The starting design is a 113-residue nanobody that sits against a mostly helical face of its target, an HTH hxlR-type domain-containing protein from Bacteroidota. All structures and binding changes described here are computed predictions, not experimental observations.

Target: MENQDLKSEKKFKEYFNLANSSRNFSCPVRDVVAHVSDKWSLLVVYALAGDGTLRFNELKSKIGDVSQRMLTVTVRKLEQDGLVKRTIYPEVPPRVEYQLTSLGMELLNKLVPLIDWAQENSNLIISSRKKAAK

Starting design: QVQLVESGGGLVQPGRSLRLSCAASGYTIRLLAMAWYRQAPGKQRELVASITNYGSTDYADSVKGRFTISRDNGKNTVYLQMNSLKPEDTAVYYCNVRNTDYWGQGTQVTVSS

Predicted complex (target, then binder):
């Protein structure tokens, strides 16, 4: 019989203990989480999931307020991490398309509960933020 | 463990209807673009229909007006309603997370008099 709650707590404590080591400045799990959890990375993953395959300009338009430089850095990072696949077609000019990999799809699946939590709690969080802004 | 399982295929006479289902497990399809493809013997796999996460649909010209793609996110399932079937529709039909390597095993549709 597996106890998923106990396994999760034990894994979390193990991550903490690795982070407390003076010789381990970088926890691999911490690095991965930080690397994929930024605003632009999450929006790229979300946009590709919803439309499937997008060209660079389509992706930029779907996200909205991202600069070309920031989107370029973001998709390159996601490709390097194996979360996004870039395909280059030899046209003039070359056509470049982006899509999620299987690993990117797994990441998206883990994001669903977070998105749902945010949706359920958005009014509370936004109200709290407005109070603090004054 | 992500799986797509197609069902609803079979042998039917021309002019009849079939409804294909694609049940997803191991993840929710709510945020995903989904598609149906088909592959006839000796031919390339071709897109039949697609649906975005917000319900916008697109169809191959050869099936427009006869086929309808739909989704039920509550049941984690995508459907393909195929009306007025023709012998040319004979193929293995595959469910796919749009433009990814996630495919089902396929279900055979055979339209023959």
């Amino acid at each position: 019989m597996e106890n998923q709650d106990l396994k999760s707590e034990k894994k979390f404590k193990e991550y903490f203990n690795l982070a407390n080591s003076s010789r381990n400045f970088s926890c691999p799990v911490r690095d991965v989480v930080a690397h994929v959890s930024d605003k632009w990375s999450l929006l790229v993953v979300y946009a590709l999931a919803g439309d499937g395959t997008l060209r660079f300009n389509e992706l930029k338009s779907k996200i909205g307020d991202v600069s070309q430089r920031m989107l370029t850095v973001t998709v390159r990072k996601l490709e390097q991490d194996g979360l996004v696949k870039r395909t280059i077609y030899p046209e003039v000019p070359p056509r470049v398309e982006y899509q999620l990999t299987s690993l990117g799809m797994e990441l998206l699946n883990k994001l669903v509960p977070l998105i749902d939590w945010a949706q359920e709690n958005s009014n509370l969080i936004i109200s709290s933020r407005k109070k603090a802004a004054k | 463990q992500v799986q797509l399982v197609e069902s609803g295929g079979g042998l039917v006479q021309p002019g009849r209807s079939l409804r294909l289902s694609c049940a997803a497990s191991g993840y929710t399809i709510r945020l995903l673009a989904m598609a149906w493809y088909r592959q006839a013997p000796g031919k390339q796999r071709e897109l039949v229909a697609s649906i975005t996460n917000y319900g916008s649909t697109d169809y191959a010209d050869s099936v427009k007006g006869r086929f309808t793609i739909s989704r039920d996110n509550g049941k984690n399932t995508v459907y393909l309603q195929m009306n007025s079937l023709k012998p040319e529709d004979t193929a293995v039909y595959y469910c796919n997370v749009r433009n990814t390597d996630y495919w089902g095993q396929g279900t055979q549709v055979t339209v023959s008099s």

Numbering runs sequentially along each chain, without an antibody scheme. In the binder's CDR1, Leu31 and Leu32 cover target Tyr46, Met105 and Leu108, while Arg30 forms a salt bridge with target Asp116. CDR2 touches target Gly50, and CDR3 reaches from target Gly52 and Thr53 to Met105. Each variant is built on the best design so far, the incumbent, and compared with it.

## Variant 1: L32E+R98D

The predicted verdict on L32E+R98D is reduced binding. In the incumbent, Leu32 lies against target Met105 and Leu108, and Arg98 against target Gly52. The variant has no reliable pose. Burying a carboxylate among hydrophobic side chains is probably costly, though either change could be responsible.

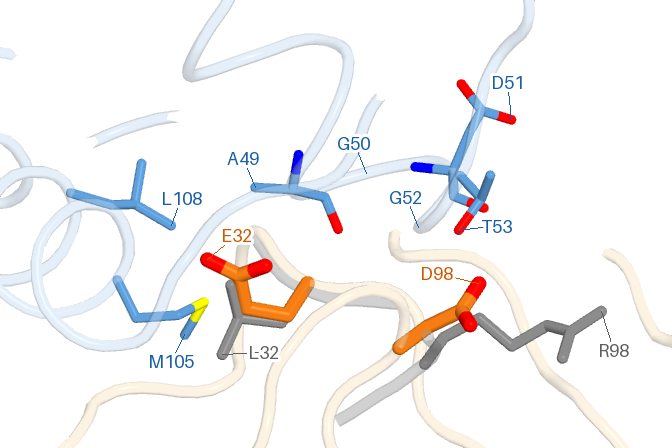
L32E+R98D is laid onto the earlier pose near target Gly52, Met105 and Leu108, with old side chains gray, new ones orange and target residues blue. Only one of the repeated predictions is pictured each time, with dashes for its possible hydrogen bonds; the text follows the consensus of the predictions, so the two can differ.

## Variant 2: A33P+R98V

On this prediction, A33P+R98V would make binding weaker. Binder Ala33 shares a backbone hydrogen bond with target Ala49, which proline, rigid and lacking an amide hydrogen, may disrupt. With no trustworthy pose and Arg98 also replaced, that remains an inference.

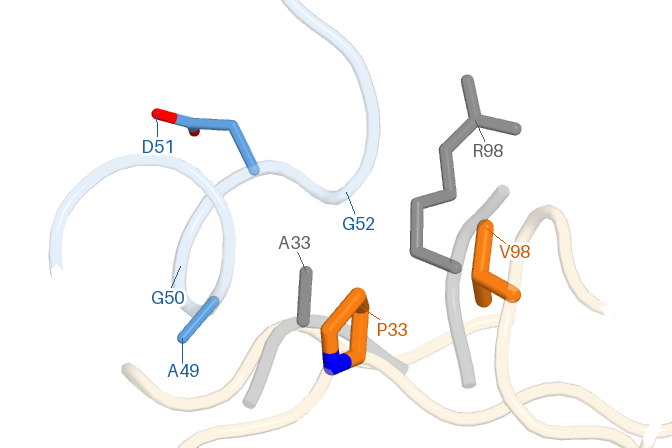
A33P+R98V is shown with target Ala49 through Gly52.

## Variant 3: N99A

For N99A, the computed binding outlook is positive. This CDR3 residue loses its contacts with target Thr53 but keeps its backbone hydrogen bond to target Gln99 and now rests against that residue. Binder Tyr102 also loses its bond to target Ser102. Perhaps a snugger fit outweighs the lost bonds. N99A is carried forward.

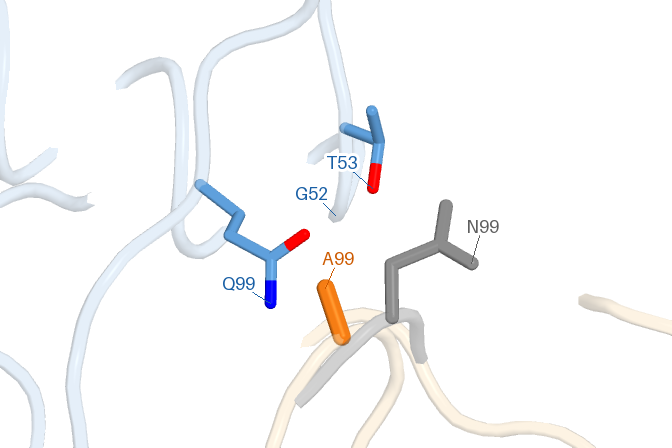
N99A is shown with target Gly52, Thr53 and Gln99.

## Variant 4: R30W+N53T

R30W+N53T is modelled as strongly affinity-reducing. Tryptophan cannot replace Arg30's salt bridge to target Asp116, and branched threonine might disturb Asn53's backbone bond to target Gly50. The variant cannot be placed with confidence, so neither idea is confirmed.

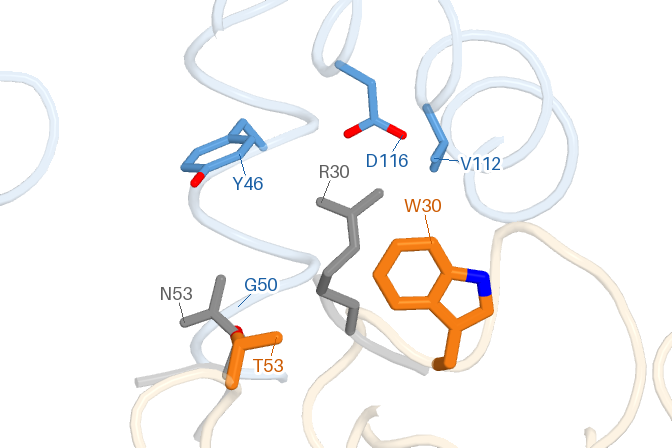
R30W+N53T is overlaid on the earlier pose near target Gly50 and Asp116.

## Variant 5: L31Y+N53Y

The binder with L31Y+N53Y is expected to fall far short of the incumbent. Leu31 had touched target Tyr46 and Leu108, and Asn53 target Gly50. Two new rings may crowd this area, but no dependable pose emerges, and the pair does not reveal how either fares alone.

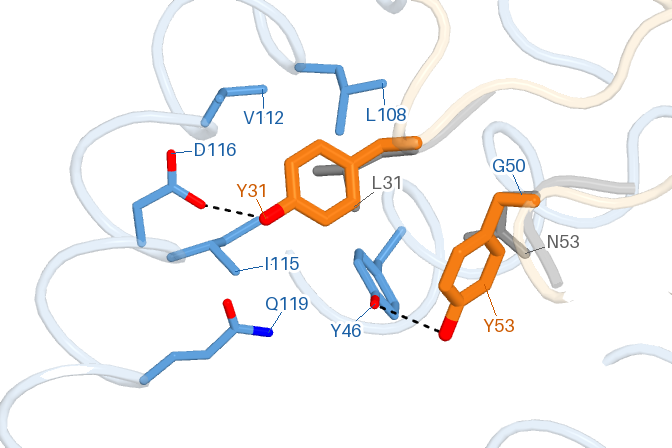
L31Y+N53Y is shown with target Tyr46, Gly50 and Leu108.

## Variant 6: L31K+Y54F

The computed verdict on L31K+Y54F is greatly reduced binding. Lysine brings a charge to the hydrophobic site at target Tyr46 and Leu108, while phenylalanine lacks the hydroxyl that presumably links binder Tyr54 to target Asp51 and Lys62. Either could hurt, and the new contacts are unresolved.

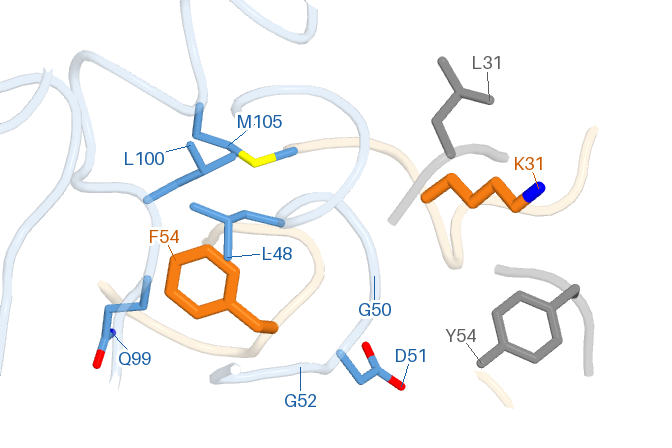
L31K+Y54F is shown with target Gly50, Asp51 and Met105.

## Variant 7: L32M

By this prediction, L32M leaves binding about the same. In the incumbent, Leu32 touches target Met105, and methionine reaches target Leu108 as well. Binder Thr52 and Asp101 also gain contacts, without clear benefit. Another flexible hydrophobic side chain seems acceptable here, but Leu32 stays.

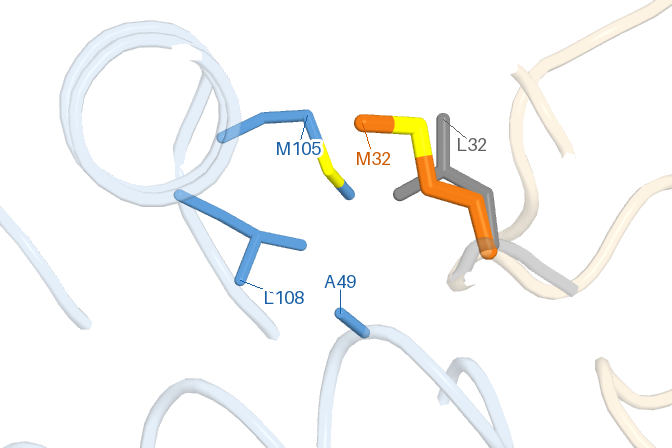
L32M is shown with target Ala49, Met105 and Leu108.

## Variant 8: R98S

The modelled binding outlook for R98S is favorable. Arginine leans on target Gly52 without forming a salt bridge, whereas serine only grazes it. The contacts do not explain the gain, though a short side chain may be cheaper to immobilize. R98S joins the incumbent.

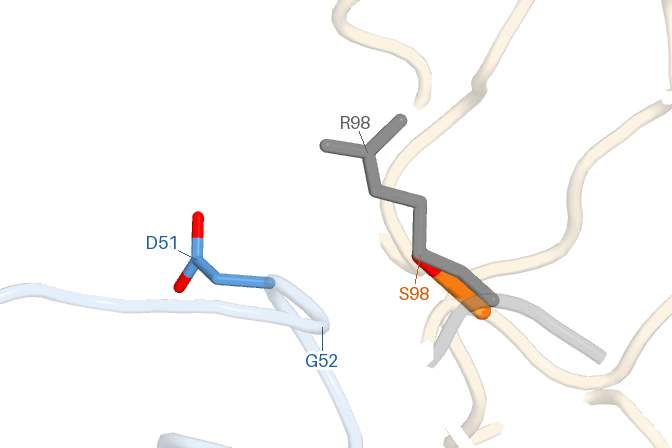
R98S is shown with target Asp51 and Gly52.

## Variant 9: L31Y+T100G

L31Y+T100G is predicted to enhance affinity. Where the incumbent's Leu31 meets only target Tyr46, Tyr31 also reaches target Val112 and Ile115, hydrogen-bonds to Asp116 and pairs backbones with Gly50. Tyrosine suits such a site, offering a ring for packing and a polar tip.

Binder Gly100 trades threonine's contact with target Met105 for a backbone bond to target Leu100, and neighboring CDR3 contacts rearrange. Both changes are kept, and their contributions cannot be separated. Variant 5's loss now looks more likely to reflect N53Y or the different context.

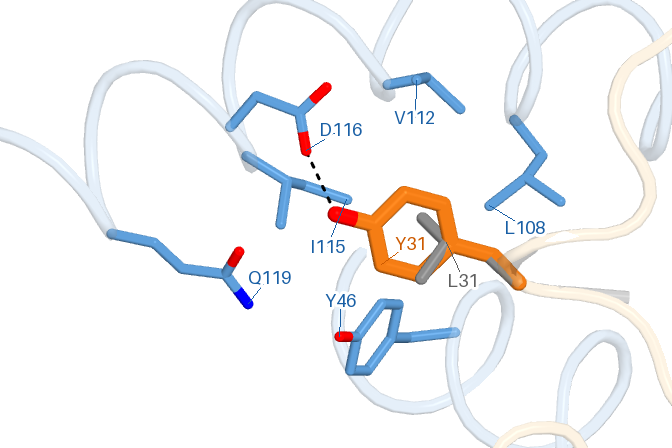
L31Y is shown with target Tyr46, Val112, Ile115 and Asp116.

## Variant 10: Y54E+S98Y

With Y54E+S98Y, the binder is expected to underperform the incumbent. Glu54 gains a salt bridge to target Lys62 but loses tyrosine's contacts with target Asp51. Tyr98 rests on target Gly52 and Thr53 in place of serine's hydrogen bonds, and Gly100's bond to target Leu100 disappears. Bulk at binder position 98 may push CDR3 out of place.

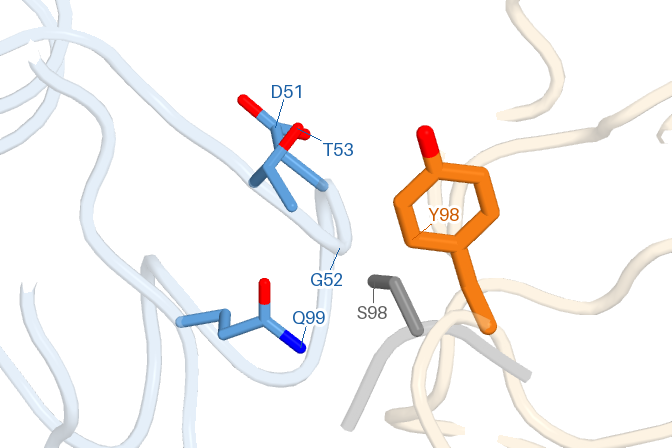
S98Y is shown with target Gly52, Thr53 and Gln99.

## Variant 11: L32E

For L32E alone, the predicted verdict is sharply reduced binding. Leucine had nestled against target Met105, and glutamate yields no convincing pose. This isolates one change from variant 1 and suggests that the hydrophobic patch tolerates a carboxylate poorly.

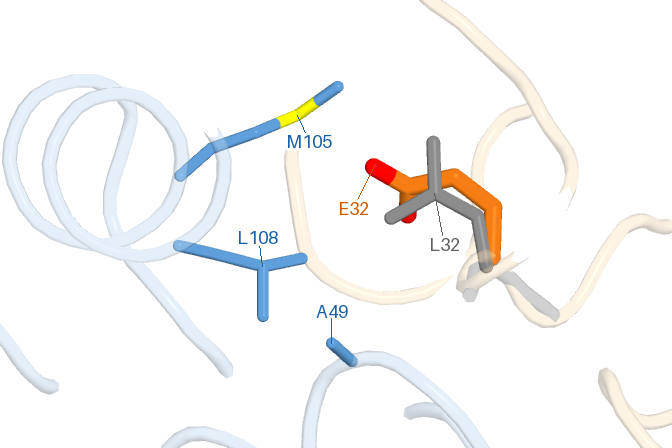
L32E is laid onto the earlier pose beside target Ala49, Met105 and Leu108.

## Variant 12: R30K+Y54R

As computed, R30K+Y54R would make binding stronger. Lys30 preserves the salt bridge to target Asp116. Arg54 gives up tyrosine's bonds to target Asp51 and Lys62 and finds no lasting partner. The contacts do not account for the improvement, and both changes go forward together.

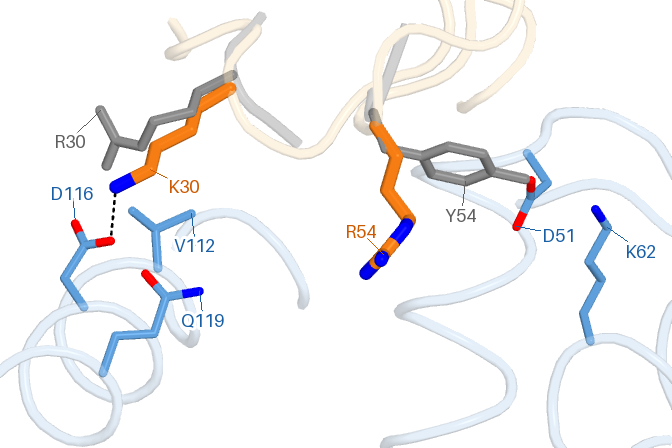
R30K+Y54R is shown with target Asp51, Lys62 and Asp116.

## Variant 13: N53S

The predicted binding outlook for N53S is neutral. Serine, like asparagine, sits against target Gly50 and shares a backbone hydrogen bond with it, so the side-chain amide appears dispensable. The incumbent keeps Asn53.

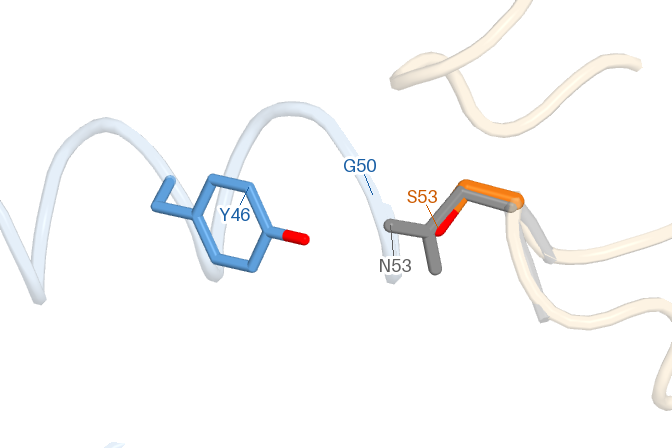
N53S is shown with target Tyr46 and Gly50.

## Variant 14: Y31R

Y31R is computed to be a strongly affinity-reducing change. The incumbent's Tyr31 fits against target Tyr46, Val112 and Ile115 and hydrogen-bonds to target Asp116 and Gln119. Arginine could in principle pair with that aspartate, but no credible pose results. Charge seems a poor substitute for the ring's packing.

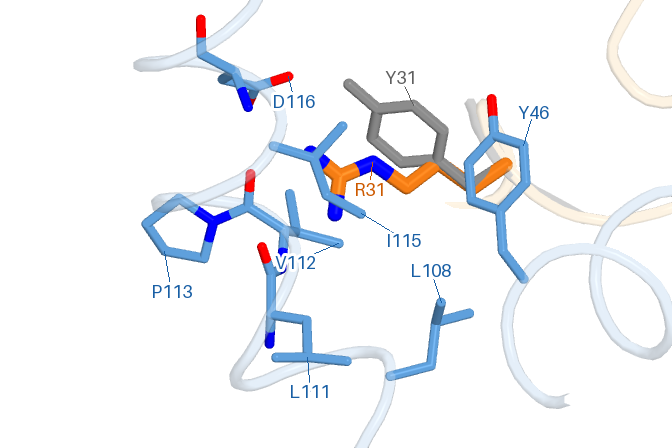
Y31R is overlaid on the earlier pose among target Tyr46, Val112, Ile115 and Asp116.

## Variant 15: Y27F+G100I

The binder with Y27F+G100I is predicted to trail the incumbent by a wide margin. Tyr27 spans target Met105, Glu106 and Asn109, whereas Phe27 only brushes the last. Ile100 touches target Leu100 and Met105 but forfeits glycine's backbone bond, and Ser98 loses its bond to target Gln99. The added packing apparently cannot repay the combined losses.

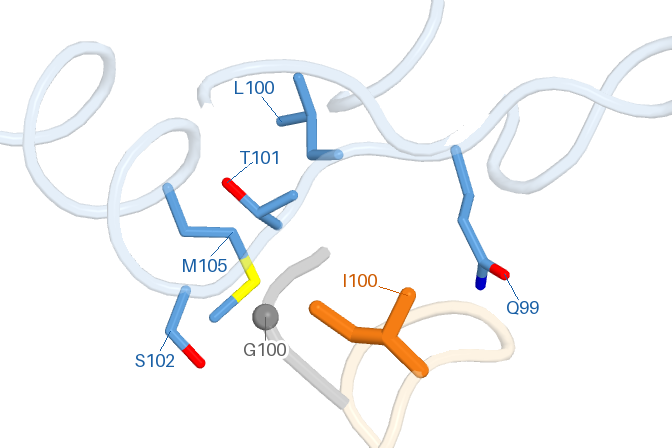
G100I is shown near target Gln99, Leu100 and Met105, with the old binder laid onto the new pose.

## Variant 16: Y27L+L32Y

The modelled verdict on Y27L+L32Y is weaker binding. Tyr32 keeps leucine's contacts, adds target Leu108 and bonds to the backbone of target Met105 and Asn109. However, Leu27 makes only glancing contact, and binder Tyr31 and Ser98 each lose a hydrogen bond. Gains at one position may be outweighed by loosening elsewhere.

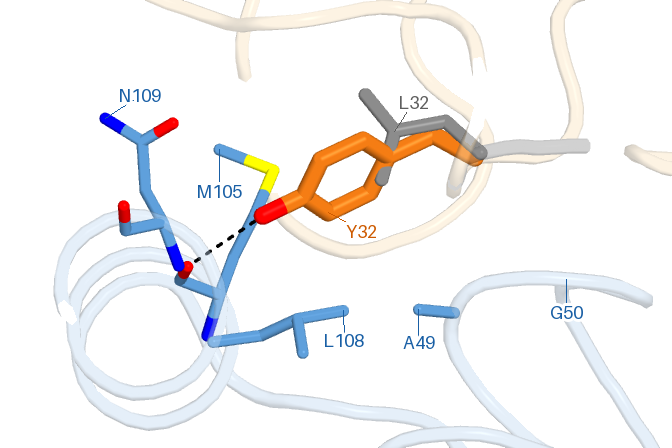
L32Y is shown with target Ala49, Met105, Leu108 and Asn109.

## Variant 17: T28F

On this prediction, T28F would weaken binding. Threonine sits against target Val112, while phenylalanine merely skims it and target Asn109. The ring probably cannot settle where the compact side chain does.

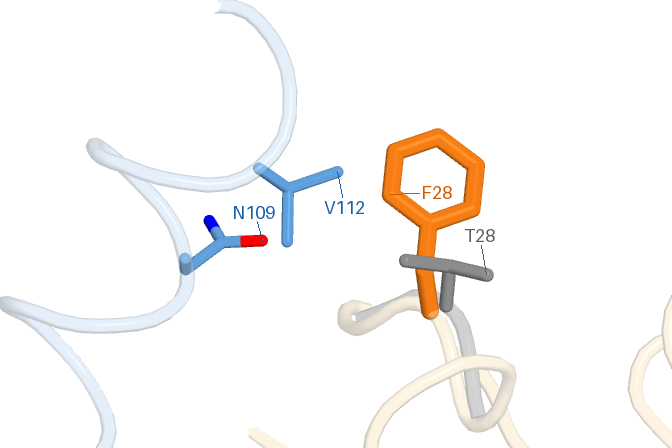
T28F is shown with target Asn109 and Val112.

## Variant 18: T28L+Y31K

The computed binding outlook for T28L+Y31K is strongly negative. Both replaced residues had touched target Val112, and the variant's pose is uncertain. Losing binder Tyr31's ring and hydroxyl is a plausible cause, given Y31R, although T28L may contribute.

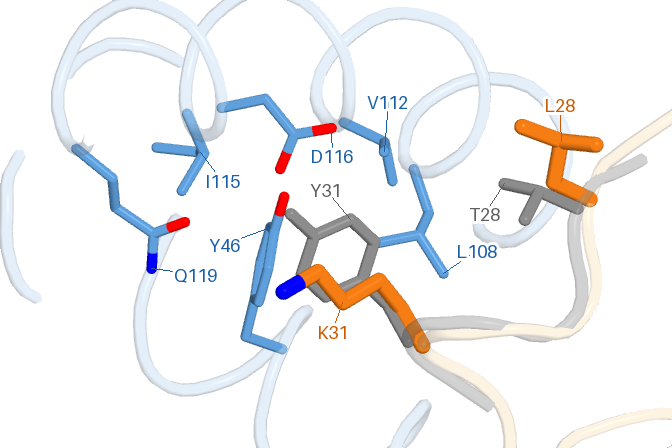
T28L+Y31K is shown with target Tyr46, Val112, Ile115 and Asp116.

## The final design

The best design is variant 12, carrying R30K+L31Y+Y54R+R98S+N99A+T100G. It is predicted to bind far better than the start, with a confidently modelled interface.

Final sequence: QVQLVESGGGLVQPGRSLRLSCAASGYTIKYLAMAWYRQAPGKQRELVASITNRGSTDYADSVKGRFTISRDNGKNTVYLQMNSLKPEDTAVYYCNVSAGDYWGQGTQVTVSS

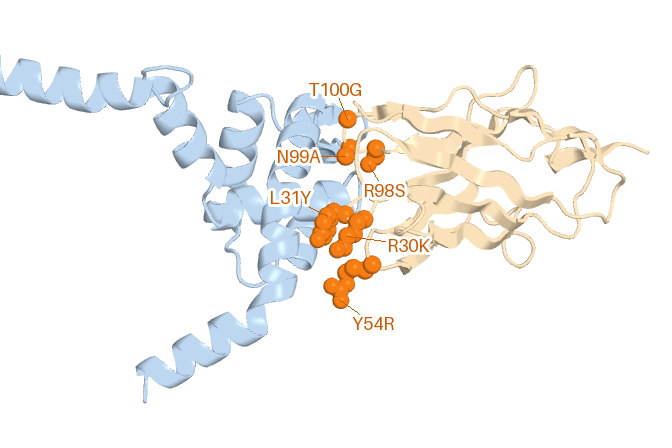
The final complex shows the target in pale blue and the binder in pale orange, with side chains that differ from the start as orange spheres.

## What this target wants

The predictions favor a CDR1 fitted to the target's helices. On the binder, that means tyrosine at 27, compact threonine at 28, a positive charge at 30 for target Asp116, tyrosine at 31 for both packing and hydrogen bonding, and leucine or methionine at 32 against target Met105.

Elsewhere they favor modest side chains that let backbones meet: binder Ala33 and Asn53 or Ser53 against target Ala49 and Gly50, and binder Ser98, Ala99 and Gly100 along the target strand at Gln99 and Leu100. Binder position 54 appears not to need a steady contact.

The clearest things to avoid in the binder are arginine at 31, glutamate at 32 and phenylalanine at 28. Paired changes also argue, less directly, against replacing Tyr27, removing the charge at 30, placing lysine at 31 or proline at 33, and adding bulk at 53, 98 or 100.